Reading substitutions in an antibody against an archaeal DUF1922 protein

The binder covers a helical face of its target and reaches across to the neighbouring strands and loops, a surface that mixes charged and hydrophobic side chains. The target is a DUF1922 domain-containing protein from a Nitrososphaeria archaeon, and the binder is an antibody Fv. Every structure and every change in binding described here is a computed prediction, not a measurement.

Target sequence: MEVKALRREYKIVSCPNCGHLQITFAELSFTCYGCGKKNYVSSKYVLYRSENQEDARAMLLSLKMKKACKL

Starting design: VH: QVQLVQSGAEVKKPGSSVKVSCKASGYTFTSHGLNWVRQAPGQGLEWMGWIYLRLGLIYYNPKFKGRVTITADKSTSTAYMELSSLRSEDTAVYYCARSNSYGALDYWGQGTTVTVSS VL: DIVMTQSPDSLAVSLGERATINCRSSQSLRISELGDFLEWYQQKPGQPPKLLIYKASTRASGVPDRFSGSGSGTDFTLTISSLQAEDVAVYYCFHTVEFPFTFGGGTKVEIK

Structure prediction before any mutation:
């Protein structure tokens, strides 16, 4: 039996309620780790997408740093 | 067979600069982050900064107050770290270390000893 | 900055006995659905650090089964189930959750 890794698309989403930035690999909905609200995964909330987890994580770190510098 | 080979030991005077090289082989250089970490004699590890060429990202530890510059040459698969305005407190072993697919530092260079003395 | 606090600073353990090292972070090390980005490194005198554990509990390639990582959020543990002579080293925790990345202060493990 050949075991193939399920291709995951890692998406950086901004919560439409509170602006919290996070990564999800969910296809339909995500729950915001900042405010707890459940949101549909929609292209308007997606800032970045990649099948590479490290690329998504590195971009998230960068986006969070940029947001923190604006405060 | 991933390998990170660093440049040789340096002795420097206060106020000068040092530039340490890290030549990578055995993997696609631009597809992994590269970190710089230092360790003063008898002390712990201190993260200095990171470069990730595929995304064009460079970030520094603000504790170095802009004295650190990280660069890379894709054609030679070589990263560089330059530390300016050297002080005796900068005496340390300087390491380069590759991030794996999960951000962990899975391969390290052999270390470069930089001694800052009058 | 996330502060990484290791305990104890040093410990002495008899050969074949269990060594336990703790790491506490000042903030959660969880990245959303990806898990905890906490790593453990081993450093022997005169050598560069060596990756042991990443994502809190995943053993790096070539690391013996006696090393295990556990914990989540802000509290993490490295366990050496049966200490060997070659395990004498300083152990560091490290996070990669936000810039700047920071190490714990280290835990020196010695043979009793």
């Amino acid at each position: 039996m050949e075991v193939k890794a399920l291709r995951r698309e890692y998406k950086i989403v901004s919560c439409p309620n509170c602006g919290h930035l996070q990564i999800t690999f969910a296809e339909l909905s995500f729950t915001c780790y900042g405010c707890g609200k459940k949101n549909y995964v929609s292209s308007k909330y997606v800032l970045y997408r990649s099948e590479n987890q490290e690329d998504a994580r590195a971009m998230l770190l960068s986006l969070k740093m940029k947001k923190a510098c604006k405060l | 067979q991933v390998q990170l080979v660093q440049s040789g030991a340096e002795v420097k005077k206060p106020g000068s600069s040092v530039k340490v090289s890290c030549k990578a082989s055995g993997y696609t250089f631009t597809s992994h982050g590269l970190n710089w970490v230092r360790q003063a004699p008898g002390q712990g590890l201190e993260w200095m900064g990171w470069i990730y060429l595929r995304l064009g990202l460079i970030y520094y530890n603000p504790k170095f107050k802009g004295r650190v510059t990280i660069t890379a040459d894709k054609s030679t698969s070589t990263a560089y770290m330059e530390l300016s305005s050297l002080r005796s407190e900068d005496t340390a072993v300087y390491y380069c270390a590759r991030s794996n697919s999960y951000g962990a530092l899975d391969y390290w260079g052999q270390g470069t000893t930089v001694t800052v003395s009058s | 900055d996330i502060v990484m606090t290791q305990s104890p600073d040093s410990l002495a353990v008899s050969l074949g006995e269990r060594a336990t090292i703790n790491c506490r972070s000042s903030q959660s090390l969880r990245i959303s659905e990806l898990g905890d980005f906490l790593e453990w490194y081993q450093q022997k005198p005169g050598q560069p650090p060596k990756l042991l554990i990443y994502k809190a509990s995943t053993r790096a390639s070539g690391v013996p089964d006696r090393f295990s990582g556990s914990g989540s959020g802000t509290d993490f543990t490295l366990t050496i189930s049966s200490l060997q002579a070659e395990d004498v080293a300083v152990y560091y925790c490290f996070h990669t959750v936000e810039f700047p990345f920071t190490f714990g202060g280290g835990t020196k493990v010695e043979i009793k």

H: and L: mark the binder's heavy and light chains, and residues without a prefix belong to the target. Numbering runs sequentially along each chain, not by an antibody scheme. Each variant is built on and compared with the working design, the best one so far.

What happens when H:tyrosine 52 to histidine is paired with H:serine 101 to phenylalanine? Predicted affinity decreases. In CDR-H2, the histidine keeps the tyrosine's hydrogen bond to Asp55 and its packing against Asp55 and Ala58. In CDR-H3, the serine only grazes Gln53 and Glu54, whereas the phenylalanine rests against Asn52 and Gln53. The contacts do not explain the loss, though an aromatic ring may be a poor match for those polar amides. The starting design stays.

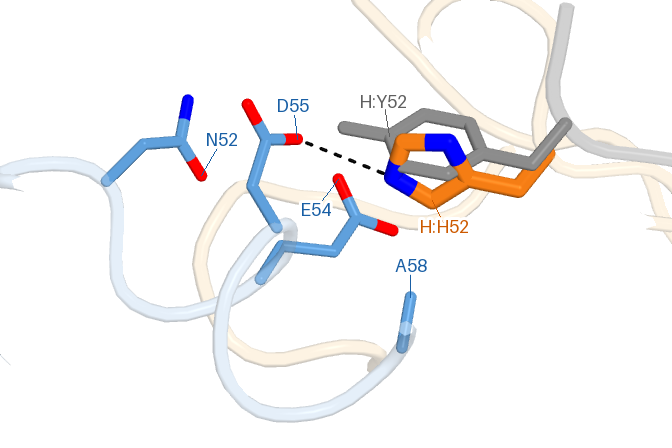
H:tyrosine 52 to histidine, with the old side chain in gray, the new one in orange, and the target's Glu54, Asp55 and Ala58 in blue. Only one of the repeated predictions is pictured each time, with dashes for its possible hydrogen bonds; a bond that most other predictions lack is treated as absent in the text.

How does the design respond to H:leucine 57 to methionine with H:tyrosine 102 to phenylalanine? Predicted affinity is about the same. Methionine covers Ala58 and Ser62, as leucine does, and also reaches Met59. Phenylalanine lies against Gln53 just as tyrosine does, which suggests that the hydroxyl adds little there. Both substitutions preserve the character of the side chain, and neither is kept.

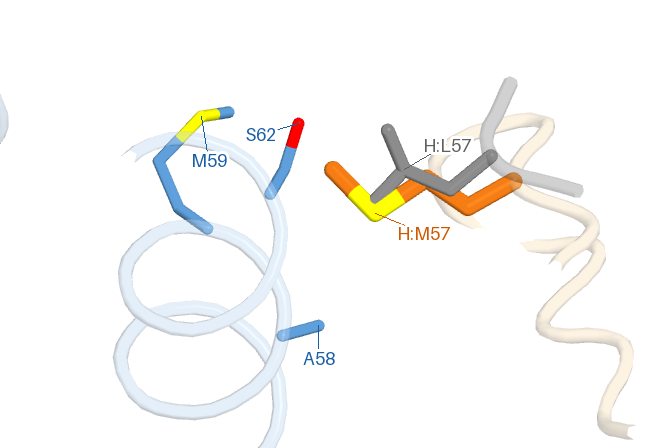
H:leucine 57 to methionine, near Ala58, Met59 and Ser62.

What follows from H:asparagine 100 to proline and H:tyrosine 102 to tryptophan, both in CDR-H3? The variant is less likely to bind, by the model. Position H:100 only brushes Glu54 with either residue, but the tryptophan loses the tyrosine's packing on Gln53, and L:Leu34 slips away from Tyr10 and Gln53. Proline restricts the backbone and may reshape the loop, although the pair cannot separate that from the effect of the larger ring. The working design is unchanged.

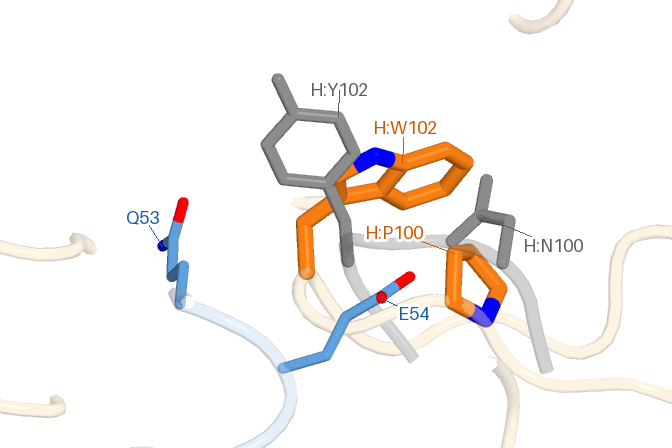
H:asparagine 100 to proline and H:tyrosine 102 to tryptophan, near Gln53 and Glu54.

In the light chain, what comes of L:leucine 34 to aspartate with L:valine 97 to phenylalanine? The pair is predicted to strengthen binding. The CDR-L1 leucine packs against Tyr10, Ile23, Phe25 and Gln53. Aspartate retains only Phe25 from that group but forms a salt bridge with Arg8. In CDR-L3, valine scarcely reaches Leu61, while phenylalanine lies against Lys64 and hydrogen-bonds to it through its own backbone.

Nearby, L:Ile31 gains a backbone-to-backbone hydrogen bond with Ile23, as L:Ser32 loses its bond to that backbone. Charge pairing at Arg8 and a ring against the lysine's hydrocarbon stem are both plausible contributors. This variant becomes the working design.

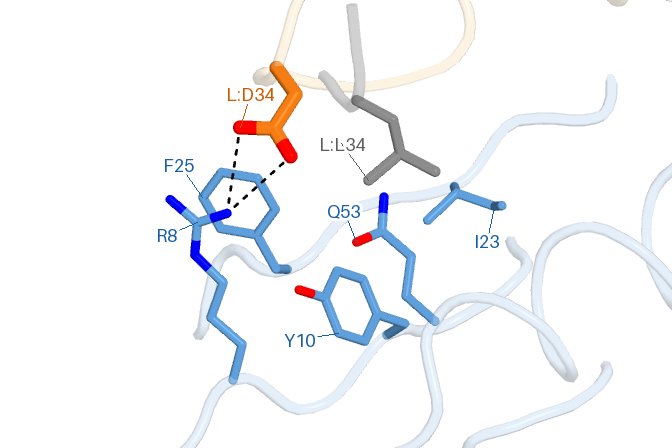
L:leucine 34 to aspartate, among Arg8, Tyr10, Ile23, Phe25 and Gln53.

Where do H:asparagine 100 to serine and L:serine 32 to tyrosine leave the design? Predicted affinity is lower. Position H:100 loses its faint touch on Glu54. The tyrosine keeps the serine's packing on Ile23 and adds a hydrogen bond to Gln53, but L:Glu33 lets go of Phe25 and L:Asp34 loses its salt bridge with Arg8. A bulky residue may gain a contact of its own while displacing its neighbours. Both substitutions are dropped.

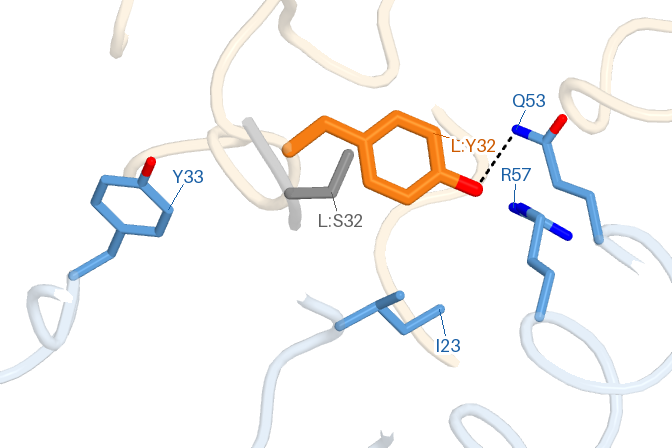
L:serine 32 to tyrosine, near Ile23, Tyr33 and Gln53.

And if L:serine 32 to tryptophan comes with L:aspartate 34 to glycine? The model makes this variant less likely to bind. Tryptophan packs on Gln53 as well as Ile23, but glycine has no side chain to pair with Arg8 or lie against Phe25, and it only skims Tyr33. Between them, L:Glu33 loses its hydrogen bonds to Thr24 and the Phe25 backbone. Again a large ring at L:32 coincides with lost contacts along the loop, though glycine's flexibility could also be responsible. The working design stands.

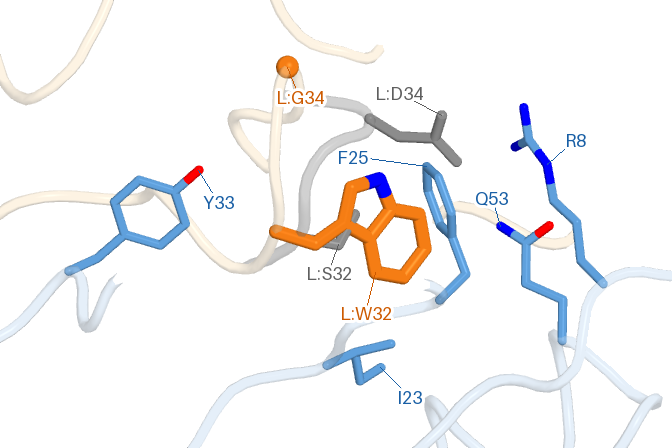
L:serine 32 to tryptophan and L:aspartate 34 to glycine, near Arg8, Ile23, Phe25 and Gln53.

What is the effect of L:isoleucine 31 to valine together with L:phenylalanine 37 to alanine? Predicted affinity increases. Valine keeps the backbone hydrogen bond with Ile23 but gives up the isoleucine's packing there, and alanine hardly reaches Arg57, which the phenylalanine lies against. Meanwhile, the backbone of H:Tyr102 gains a hydrogen bond to Arg57. One reading is that smaller side chains let the arginine settle against CDR-H3. Both substitutions enter the working design.

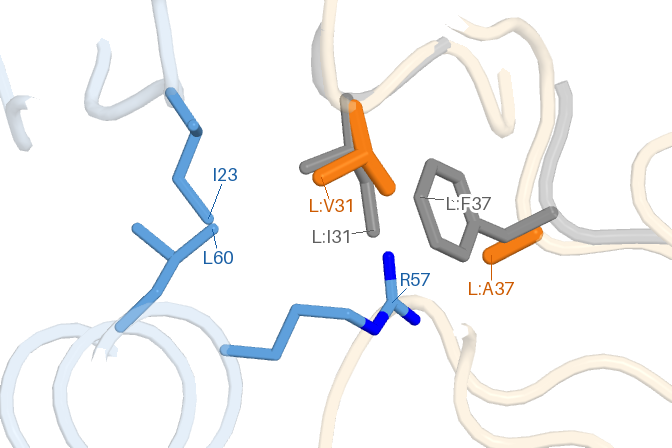
L:isoleucine 31 to valine and L:phenylalanine 37 to alanine, near Ile23, Arg57 and Leu60.

On that background, how do H:leucine 55 to isoleucine and H:tyrosine 102 to tryptophan fare? The model sees little change in binding. Isoleucine trades the leucine's contact with Asp55 for Ala58 and Met59. Tryptophan retains the Gln53 packing and the backbone bond to Arg57, and adds packing on that arginine. Since tryptophan is tolerated here, its earlier result may reflect the accompanying proline or the different light chain. Neither substitution is carried forward.

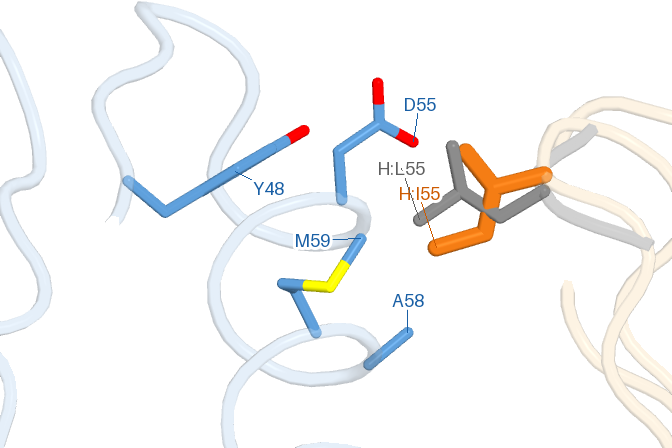
H:leucine 55 to isoleucine, near Asp55, Ala58 and Met59.

What about L:aspartate 34 to tryptophan combined with L:phenylalanine 97 to tryptophan? These substitutions are predicted to weaken binding. L:Trp34 covers Tyr10, Ile23, Phe25 and Gln53, as the original leucine does, but forfeits the Arg8 salt bridge. L:Trp97 keeps the Lys64 contacts and also reaches His20. However, L:Val31 and L:Glu33 lose their hydrogen bonds to the backbones of Ile23 and Phe25, and H:Gly33 loses its bond to Glu54. The added packing seems not to repay the lost polar contacts, and the working design is retained.

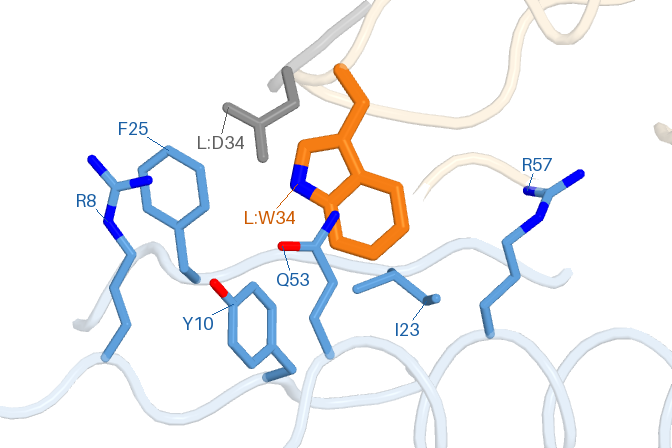
L:aspartate 34 to tryptophan, among Arg8, Tyr10, Ile23, Phe25 and Gln53.

What results from H:tyrosine 52 to phenylalanine, L:serine 32 to asparagine and L:phenylalanine 99 to arginine? Predicted affinity is far lower. The model cannot place the binder with confidence, so only the old contacts offer clues. Phenylalanine lacks the hydroxyl with which H:Tyr52 can bond to Asp55, and asparagine enlarges a residue lying against Ile23. Arginine puts a charge where L:Phe99 meets the hydrophobic Leu61 and Met65. Any of these could matter, and all are discarded.

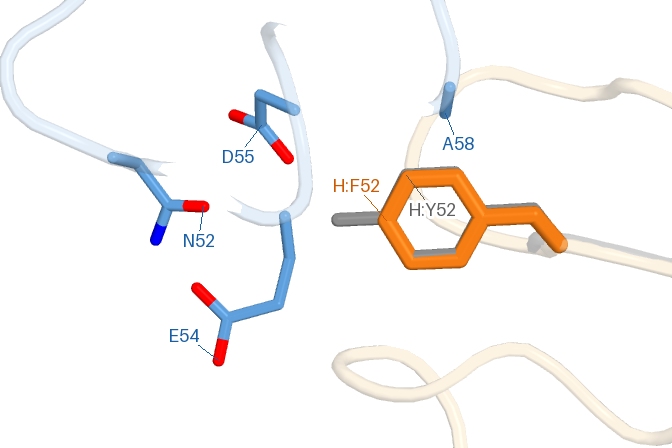
H:tyrosine 52 to phenylalanine, with Glu54, Asp55 and Ala58.

How does H:tyrosine 59 to aspartate play out alongside L:phenylalanine 101 to isoleucine? Predicted affinity decreases. The tyrosine hydrogen-bonds to Ser62 and packs on Ser62 and Met65, whereas the shorter aspartate touches only Met65. Isoleucine fails to hold the phenylalanine's contact with Leu61. This largely nonpolar stretch of helix probably suits rings long enough to reach it, so the result makes chemical sense. The working design keeps both aromatic residues.

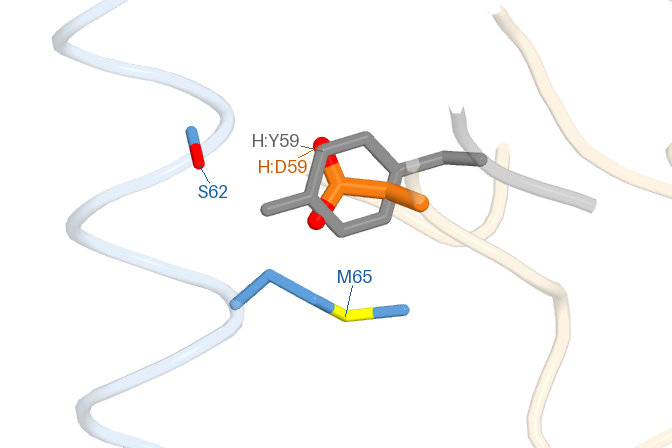
H:tyrosine 59 to aspartate, near Ser62 and Met65.

What does the model make of H:tyrosine 52 to aspartate, H:leucine 57 to glutamine and L:arginine 30 to methionine? The variant is less likely to bind, by its estimate. Aspartate loses the tyrosine's contacts with Glu54 and Asp55, whose negative charges may repel it, and only grazes Ala58. Glutamine loses the leucine's packing on Ala58 and Ser62, and H:Tyr59 no longer bonds to Ser62. Methionine lies against Tyr33 as the arginine does. The contacts thus point mainly to CDR-H2, and the variant is set aside.

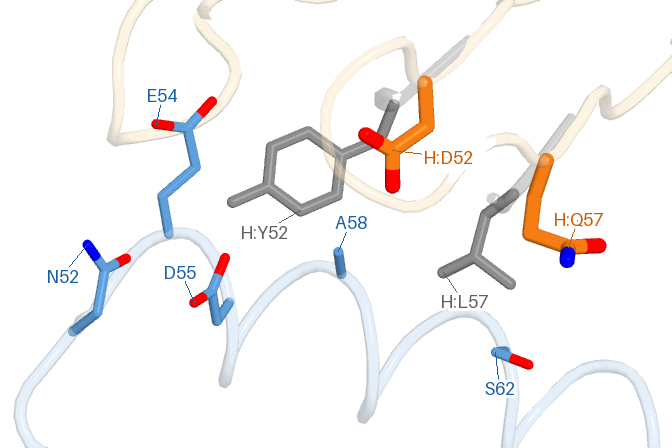
H:tyrosine 52 to aspartate and H:leucine 57 to glutamine, near Glu54, Asp55, Ala58 and Ser62.

What happens with H:arginine 54 to lysine, H:aspartate 106 to phenylalanine and L:arginine 30 to lysine? Predicted affinity is higher. H:Lys54 keeps the salt bridge with Asp55 and packs against it, while giving up the arginine's hydrogen bond to Asn52. L:Lys30 still rests on Tyr33, and H:106 makes no lasting target contact with either residue.

Elsewhere, H:Ser101 gains a backbone-to-backbone bond with Glu54, H:Tyr102 packs on Arg57, and L:Val31 packs on Ile23. The substitution at H:106 might reposition CDR-H3 indirectly, but its share cannot be separated from that of the lysines. All three join the working design.

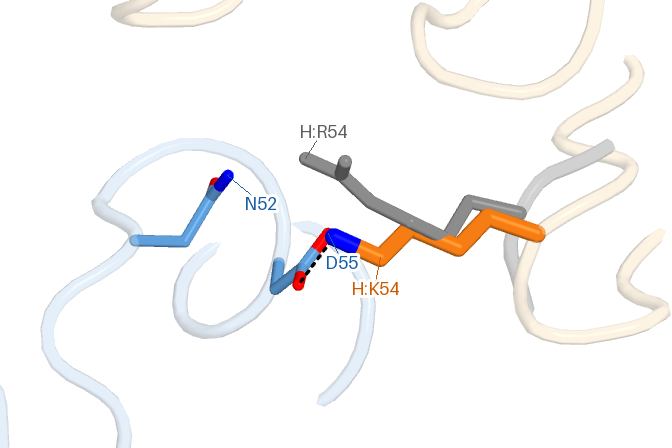
H:arginine 54 to lysine, near Asn52 and Asp55.

How do L:lysine 30 to tyrosine and L:threonine 96 to serine affect the complex? They are predicted to weaken binding greatly. Tyrosine still packs on Tyr33, and serine keeps the threonine's backbone and side-chain hydrogen bonds to Arg57, so the direct contacts do not explain the drop. The bond between H:Ser101 and Glu54 disappears, as does the packing of H:Tyr102 on Arg57 and of L:Val31 on Ile23. Threonine's methyl group may help steady this region, or the ring at L:30 may disturb it. Neither substitution is adopted.

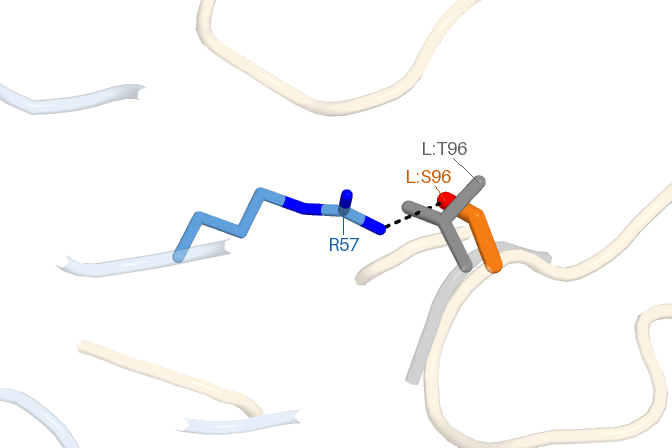
L:threonine 96 to serine, beside Arg57.

What comes of H:leucine 57 to isoleucine with L:threonine 96 to glycine? Predicted affinity decreases sharply. Isoleucine still covers Ala58 and Ser62, but neighbouring H:Tyr59 loses its hold on Ser62. Glycine keeps only the backbone bond to Arg57, and H:Ser101 again loses its bond with Glu54. Both replacements of L:Thr96 accompany large predicted losses, which suggests that the whole threonine side chain matters, though neither is tested alone. The working design remains.

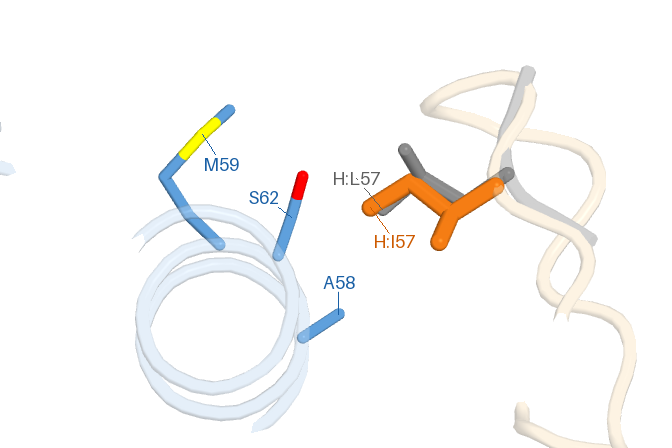
H:leucine 57 to isoleucine, near Ala58, Met59 and Ser62.

The best design overall carries H:Lys54, H:Phe106, L:Lys30, L:Val31, L:Asp34, L:Ala37 and L:Phe97. Its predicted affinity is far higher than that of the starting design, and its interface is modelled with confidence.

Final design: VH: QVQLVQSGAEVKKPGSSVKVSCKASGYTFTSHGLNWVRQAPGQGLEWMGWIYLKLGLIYYNPKFKGRVTITADKSTSTAYMELSSLRSEDTAVYYCARSNSYGALFYWGQGTTVTVSS VL: DIVMTQSPDSLAVSLGERATINCRSSQSLKVSEDGDALEWYQQKPGQPPKLLIYKASTRASGVPDRFSGSGSGTDFTLTISSLQAEDVAVYYCFHTFEFPFTFGGGTKVEIK

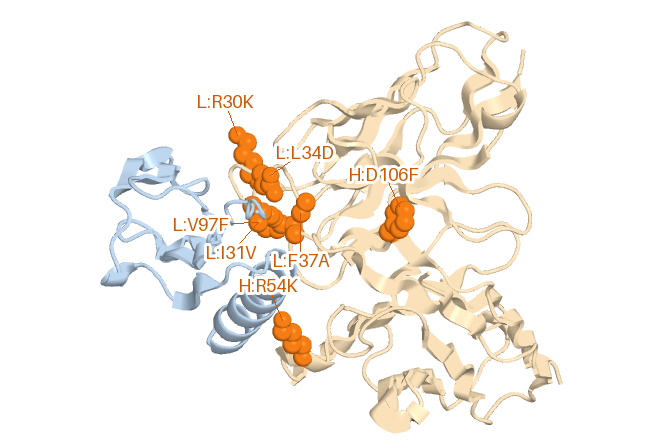
The whole final complex, with the target in pale blue, the binder in pale orange, and side chains that differ from the start as orange spheres.

Along the target's helix, the predictions favor tyrosine at H:52 and a positive residue at H:54 facing Asp55, with heavy-chain backbone bonds to Glu54. Around Arg57 they favor threonine at L:96, an aromatic residue at H:102, and smaller side chains at L:31 and L:37. Ala58 and Ser62 suit leucine or methionine at H:57. The stretch from Leu61 to Met65 suits tyrosine at H:59 and phenylalanine at L:97, L:99 and L:101.

Beside the strands, the predictions favor aspartate at L:34 opposite Arg8, a small serine at L:32, and a loop that keeps L:Val31 and L:Glu33 hydrogen-bonded to the segment from Ile23 to Phe25. They argue against bulky rings at L:32 or L:34, negative charge beside Glu54 and Asp55, charged residues facing Leu61 and Met65, and trimming L:Thr96. Because every variant combines substitutions, these preferences are inferences, and extra packing alone is a poor guide to predicted affinity.